# Minibinder design against a HicB-like antitoxin

The target was the HicB-like antitoxin of toxin-antitoxin system domain-containing protein from the Parcubacteria group.

Target sequence: MISFPSIKLTVNFIKDRKQVVAYSPALDISTVGKSEKHAKKRFQELVHIFLKDISERNVVAEVLTELGWRKITAPNRKSTWMPPDVHSINLKIPMVA

Starting minibinder: MITKKELKEEAEKLASKTTDIKTRAKLLQLIVELSEGEDEPATDDQIDFYNEIVRAFLKSLSQ

In silico complex, binder last:
């Protein structure tokens, strides 16, 4: 049994014609579904499989560090992974005629 | 005609040969998408995505 502590993960949902894409900037993975609910379900499955895969291959630190995560270790030697900081800005984009 | 099950099996075979993190992530993404309706034909988009992954895998072998 392989498990990770619960973490909050930002997931972007993008409508693309008649389907919805779920994307995680923190993990750089995506999937697609017929609706937001379906895409969320598939995305949860993908995240589980992705994390299981890197854990079983003993490359969690290598992969998460490359993705910009930080490992936080408490004095009692408990540790956790913090996702990279993500923020947005508003830009005015000229419309072309 | 290739079914979703058959394409999933090919993706799983390639995943067993691949150590590159980004390539494995793409294969896992495809495998999840192919895990519903396995007897249905794979879509052209799914086949194209797999072929893109194969091209990336083959490029990694030339280094």

All structures and effects described here came from computational prediction, and none was measured in a binding experiment.

## L28F

The binder mutation L28F was strongly favored by the calculation. In the starting design, L28 sat on the binder's second helix and lay against I49 and D53 of a target helix. Phenylalanine kept those neighbors and also reached target F50. Nearby, binder I21 gained contact with F50, while binder Q29 lost its contact with target L46.

The larger, flat ring probably covered this hydrophobic patch more fully than leucine could. The L28F design became the parent sequence.

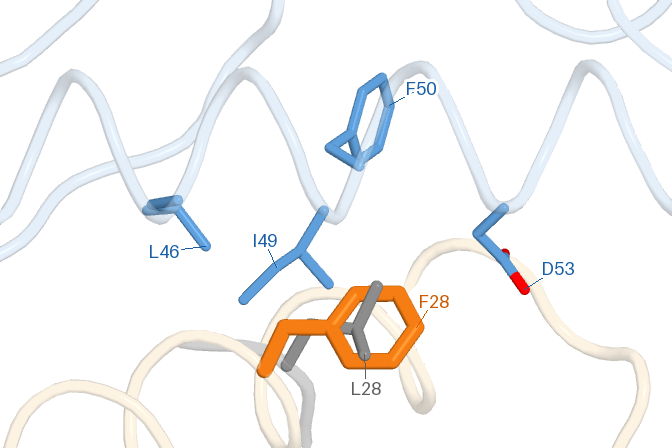
L28F with target L46, I49, F50 and D53, showing the old side chain in gray, the new one in orange and target residues in blue. Dashes in these pictures mark polar contacts in a single prediction; the text counts only contacts that most of the models share.

## R24D and V32Q

R24D and V32Q together were predicted to be severely damaging. In the parent sequence, binder R24 formed a salt bridge with target D53 and rested against target R57, despite their shared positive charge. Binder V32, further along the second helix, nestled against target R42 and L46.

The model could not place this design on the target with confidence, so its new contacts were unknown. Aspartate would bring a negative charge toward D53, and glutamine would put a polar amide beside L46. Either could have been responsible, and neither was kept.

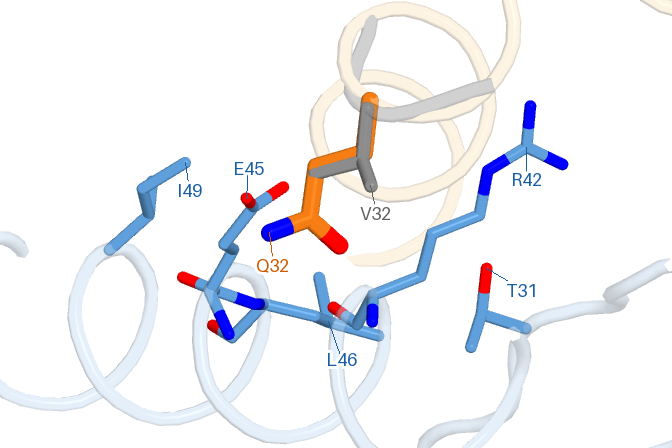
V32Q with target T31, R42, E45, L46 and I49, with the variant laid onto the parent's pose.

## R24E and V32L

The design carrying R24E and V32L ranked far worse than the parent sequence. Again, no reliable binding arrangement emerged. Glutamate is longer than aspartate but equally unable to form a salt bridge with target D53. Leucine preserved the hydrophobic character of binder position 32, though it may have been too large for the space beside target R42 and L46. The effects of the mutations could not be separated, and the parent sequence stayed as it was.

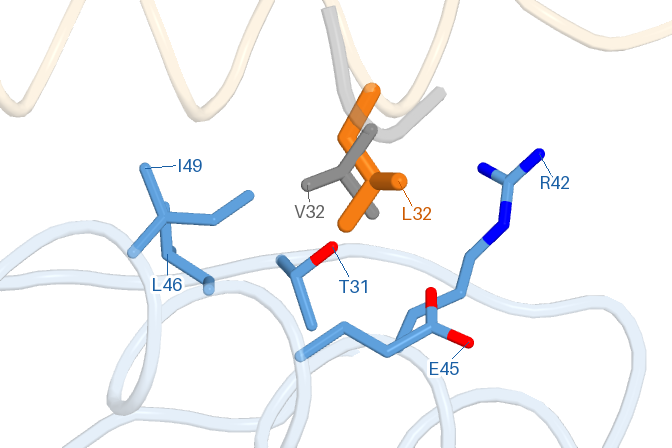
V32L with target T31, R42, E45, L46 and I49.

## T23V

T23V was predicted to be advantageous. Binder position 23 lay on the second helix next to R24, but neither threonine nor valine made a lasting contact with the target, so the contacts did not explain the gain. Exchanging a hydroxyl for a methyl group may have suited the binder's own fold. V23 joined F28 in the parent sequence.

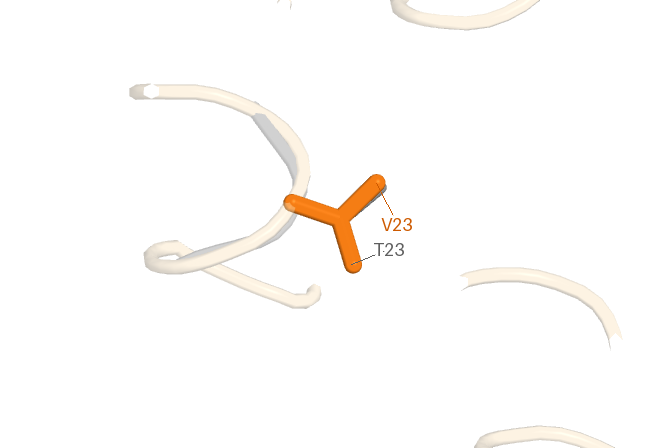
T23V, with no target residue close enough to be drawn.

## F28L and E36D

With F28L and E36D, the design was expected to be a much weaker binder. Its contacts changed surprisingly little. Binder L28 touched target I49, F50 and D53, as the phenylalanine had. In the loop after the second helix, binder D36 retained the glutamate's hydrogen bond to target H38 and salt bridge with target R42, although it no longer lay snugly against H38. Binder E33 even gained hydrogen bonds to target T31 and the backbone of target V32.

Both mutations made a side chain smaller, so a looser fit was a plausible cause, but this design could not show how much each contributed. Both were discarded.

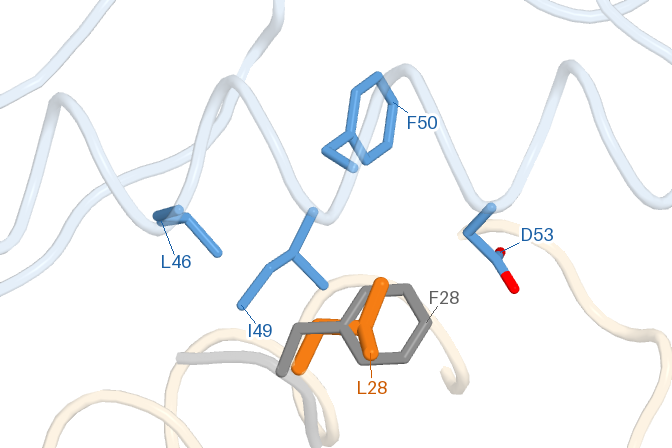
F28L with target L46, I49, F50 and D53.

## R24S and A25I

The calculation heavily disfavored the combination of R24S and A25I. It gave no dependable pose for the complex. Serine is short and uncharged, and could not be expected to replace the salt bridge from binder R24 to target D53. Binder A25 had sat against target F50, where a branched isoleucine might have been crowded. Either change, or both, could explain the result, and the parent sequence was retained.

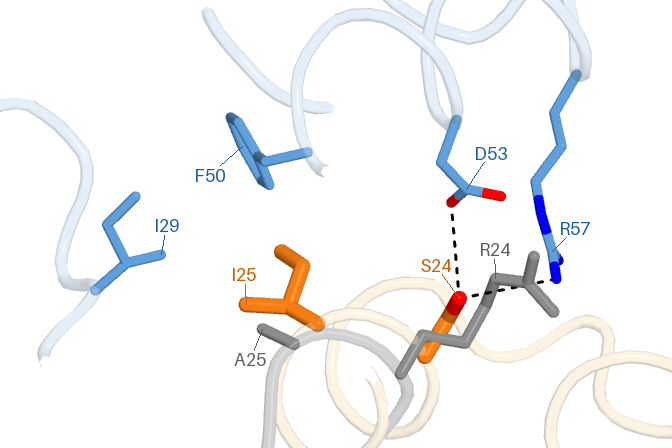
R24S and A25I with target I29, F50, D53 and R57.

## R24K

R24K alone was expected to hurt a great deal. Although lysine preserved the positive charge, the model no longer settled on a trustworthy pose.

This suggested that charge was only part of what binder R24 supplied. Arginine's flat guanidinium group can donate hydrogen bonds to a carboxylate such as that of target D53, and can also stack against another arginine such as target R57. Lysine is shorter and lacks that flat surface. Losing R24 might therefore have been enough to explain the earlier double mutants at this position, leaving the accompanying mutations hard to judge. The arginine stayed.

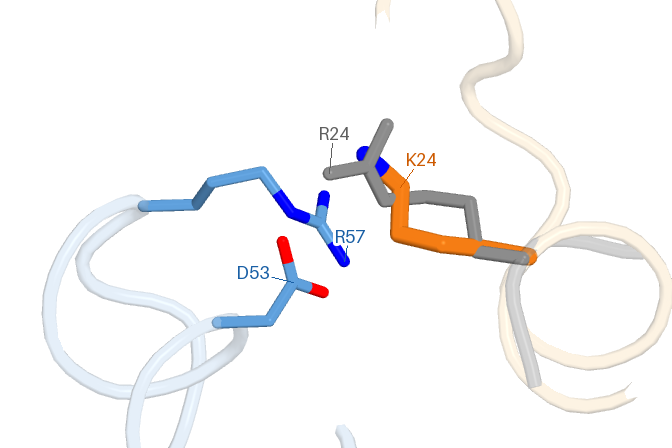
R24K with target D53 and R57, with the variant laid onto the parent's pose.

## R24V and E33Y

Pairing R24V with E33Y gave a design that ranked far worse. Its position on the target was too uncertain for contacts to be read. Valine removed the charged group that had paired with target D53. Binder E33, late in the second helix, had made a hydrogen bond to target R42 through its backbone, which tyrosine could in principle also make. Since every replacement of R24 had given a similar result, little could be inferred about the tyrosine. Neither mutation was carried forward.

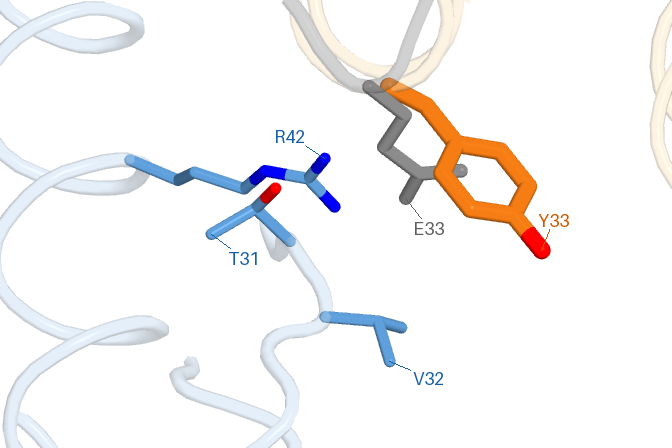
E33Y with target T31, V32 and R42.

## N51K

N51K was favored by the calculation. The residue belonged to the binder's third helix and had no persistent contact with the target before or after the change. Lysine generally suits helices better than asparagine, so the benefit may have come from within the binder, but the interface offered no explanation. K51 was added to the parent sequence.

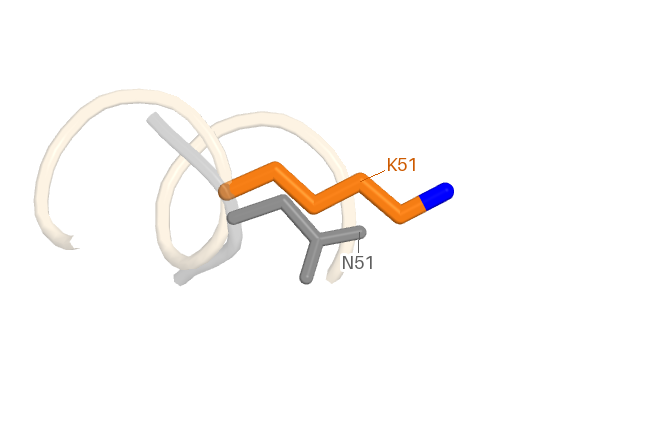
N51K, with no target residue close enough to be drawn.

## M1S and L34T

Together, M1S and L34T were expected to help. Neither binder position, at the N terminus and near the end of the second helix, held a steady contact with the target in either form. Other residues did gain contacts: binder I21 reached target I54, and binder E33 settled against target T31 and hydrogen bonded to it.

A small adjustment in how the second helix was seated could account for this, although it could not be assigned to either mutation. Both entered the parent sequence.

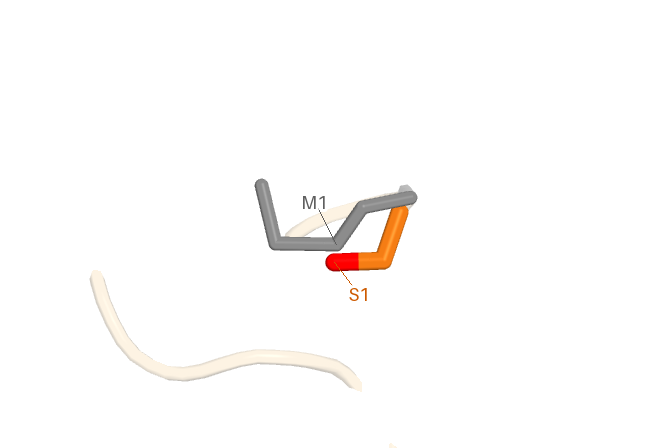
M1S, with no target residue close enough to be drawn.

## E36R

E36R was predicted to be damaging. The binder's loop glutamate had made a hydrogen bond to target H38 and a salt bridge with target R42. Arginine gave these up and paired with target E45, which also brought it near the positive charge of target K41. Binder E33 lost its close fit against target T31.

The new salt bridge apparently did not make up for what was lost, consistent with this mostly basic part of the target preferring an acidic partner. E36 was retained.

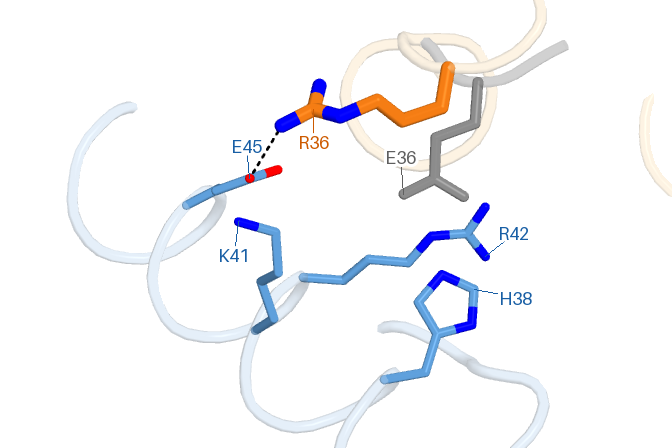
E36R with target H38, K41, R42 and E45.

## V32W

The V32W design was expected to be a far weaker binder than the parent sequence. Binder V32 had fitted against R42, E45 and L46 on the face of a target helix, and with tryptophan there the model found no convincing placement. The bulky indole probably could not be accommodated without pushing the helices apart. The earlier glutamine and leucine designs were compatible with a size limit, though both had also lacked R24. Valine remained in the parent sequence.

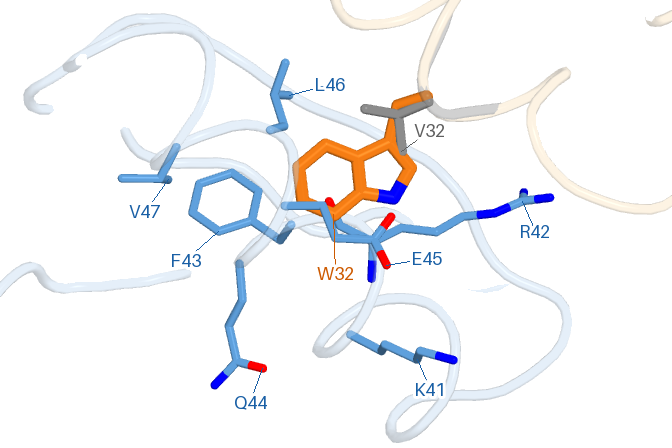
V32W with target K41, R42, F43, Q44, E45, L46 and V47, with the variant laid onto the parent's pose.

## E33W

E33W ranked worse. By this stage, binder E33 lay against target T31 and R42, hydrogen bonded to T31 and the backbone of target V32, and used its own backbone to bond with R42. Tryptophan replaced this network with simple packing against target V32.

The neighbors shifted too. Binder Q29 left target T31, gained hydrogen bonds to the side chain and backbone of target S30, and touched target L46, while binder V32 lost contact with target E45. These gains evidently did not compensate. The exposed polar groups of the target strand seemed better matched by a carboxylate than by a large ring, and E33 was kept.

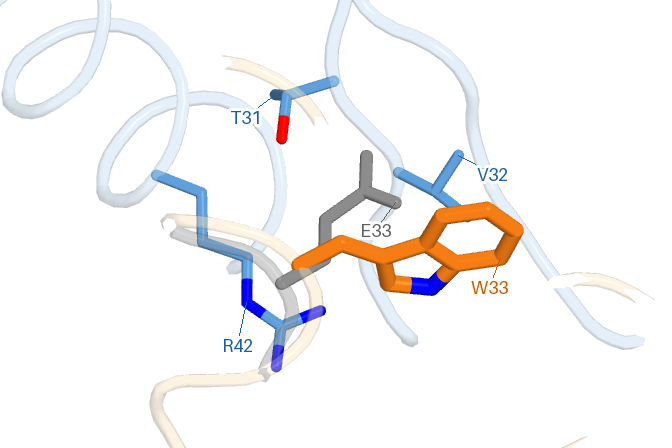
E33W with target T31, V32 and R42.

## S62R

S62R was predicted to be tolerated, ranking about level with the parent sequence. Position 62 lay at the end of the binder's third helix, and neither serine nor arginine engaged the target consistently. The added charge appeared to have little to act on, and the mutation was not adopted.

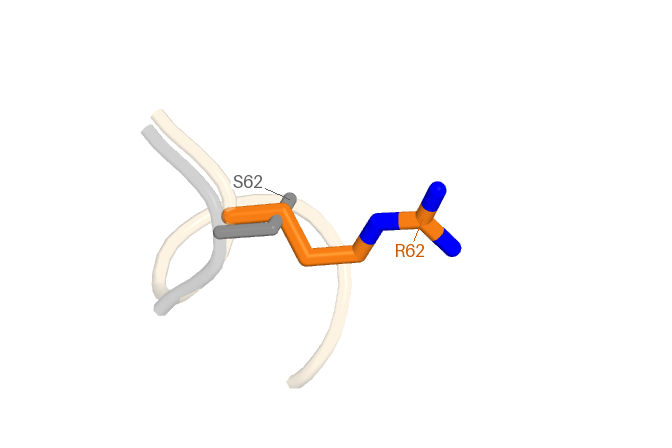
S62R, with no target residue close enough to be drawn.

## E36L

The calculation strongly disfavored E36L. Leucine could reproduce neither the hydrogen bond to target H38 nor the salt bridge with target R42, and it found no stable contact of its own. Binder E33 also lost its packing against target T31, and at the far end of the helix binder I21 lost target I54.

E36 therefore seemed to help seat the whole helix. The penalty was larger than with arginine, perhaps because arginine had at least found another partner. The parent sequence was unchanged.

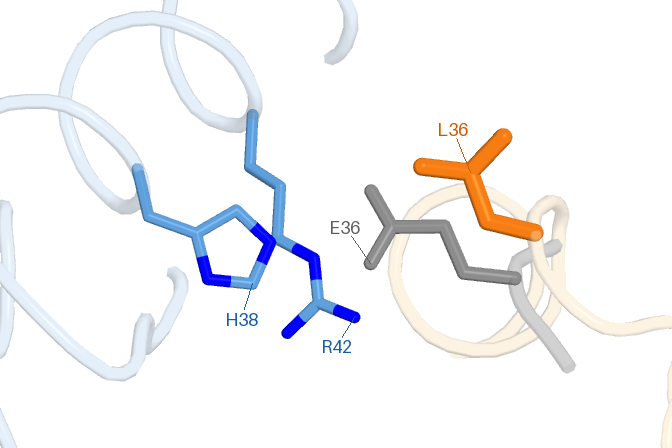
E36L with target H38 and R42.

## F28L

Reverting F28L on its own was expected to hurt. Binder L28 still touched target I49, F50 and D53, but binder I21 lost contact with target I54. Leucine thus reached the same residues as phenylalanine while presumably covering them less well.

The penalty was smaller than when F28L had been paired with E36D. This hinted that the shorter aspartate had carried a cost too, although the parent sequences differed. F28 was kept.

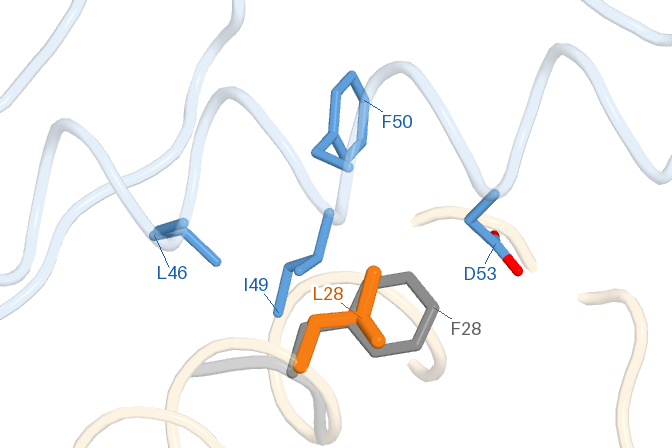
F28L with target L46, I49, F50 and D53.

## The resulting design

The best design carried M1S, T23V, L28F, L34T and N51K. It ranked far better than the starting minibinder, and its interface was predicted with confidence.

Final minibinder: SITKKELKEEAEKLASKTTDIKVRAKLFQLIVETSEGEDEPATDDQIDFYKEIVRAFLKSLSQ

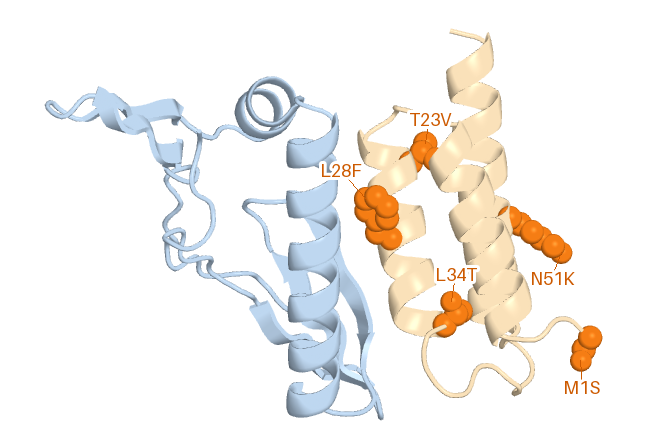
The whole final complex, with the target in pale blue, the binder in pale orange and the side chains that differ from the start as orange spheres.

## What the predictions favored

The binder's second helix and the loop after it carried the interface. At the center, the predictions favored phenylalanine over leucine at binder position 28, against target I49, F50 and D53. Binder I21 and A25 extended this hydrophobic contact around target F50, and binder Q29 lay along target S30 and T31, though none of these was mutated on its own. At binder position 32, compact valine suited the space beside target R42, E45 and L46.

Polar side chains secured the ends of this surface. At one end, the predictions favored arginine at binder position 24, facing target D53 and R57, with even lysine a poor substitute. At the other, they favored glutamate at position 33 for the target strand at T31 and V32, and at position 36 for target H38 and R42.

The changes to avoid were replacing R24, shrinking F28, putting tryptophan at position 32 or 33, and making position 36 basic or hydrophobic. Outside the interface, the predictions favored V23, K51 and the combination of S1 and T34, probably for indirect reasons.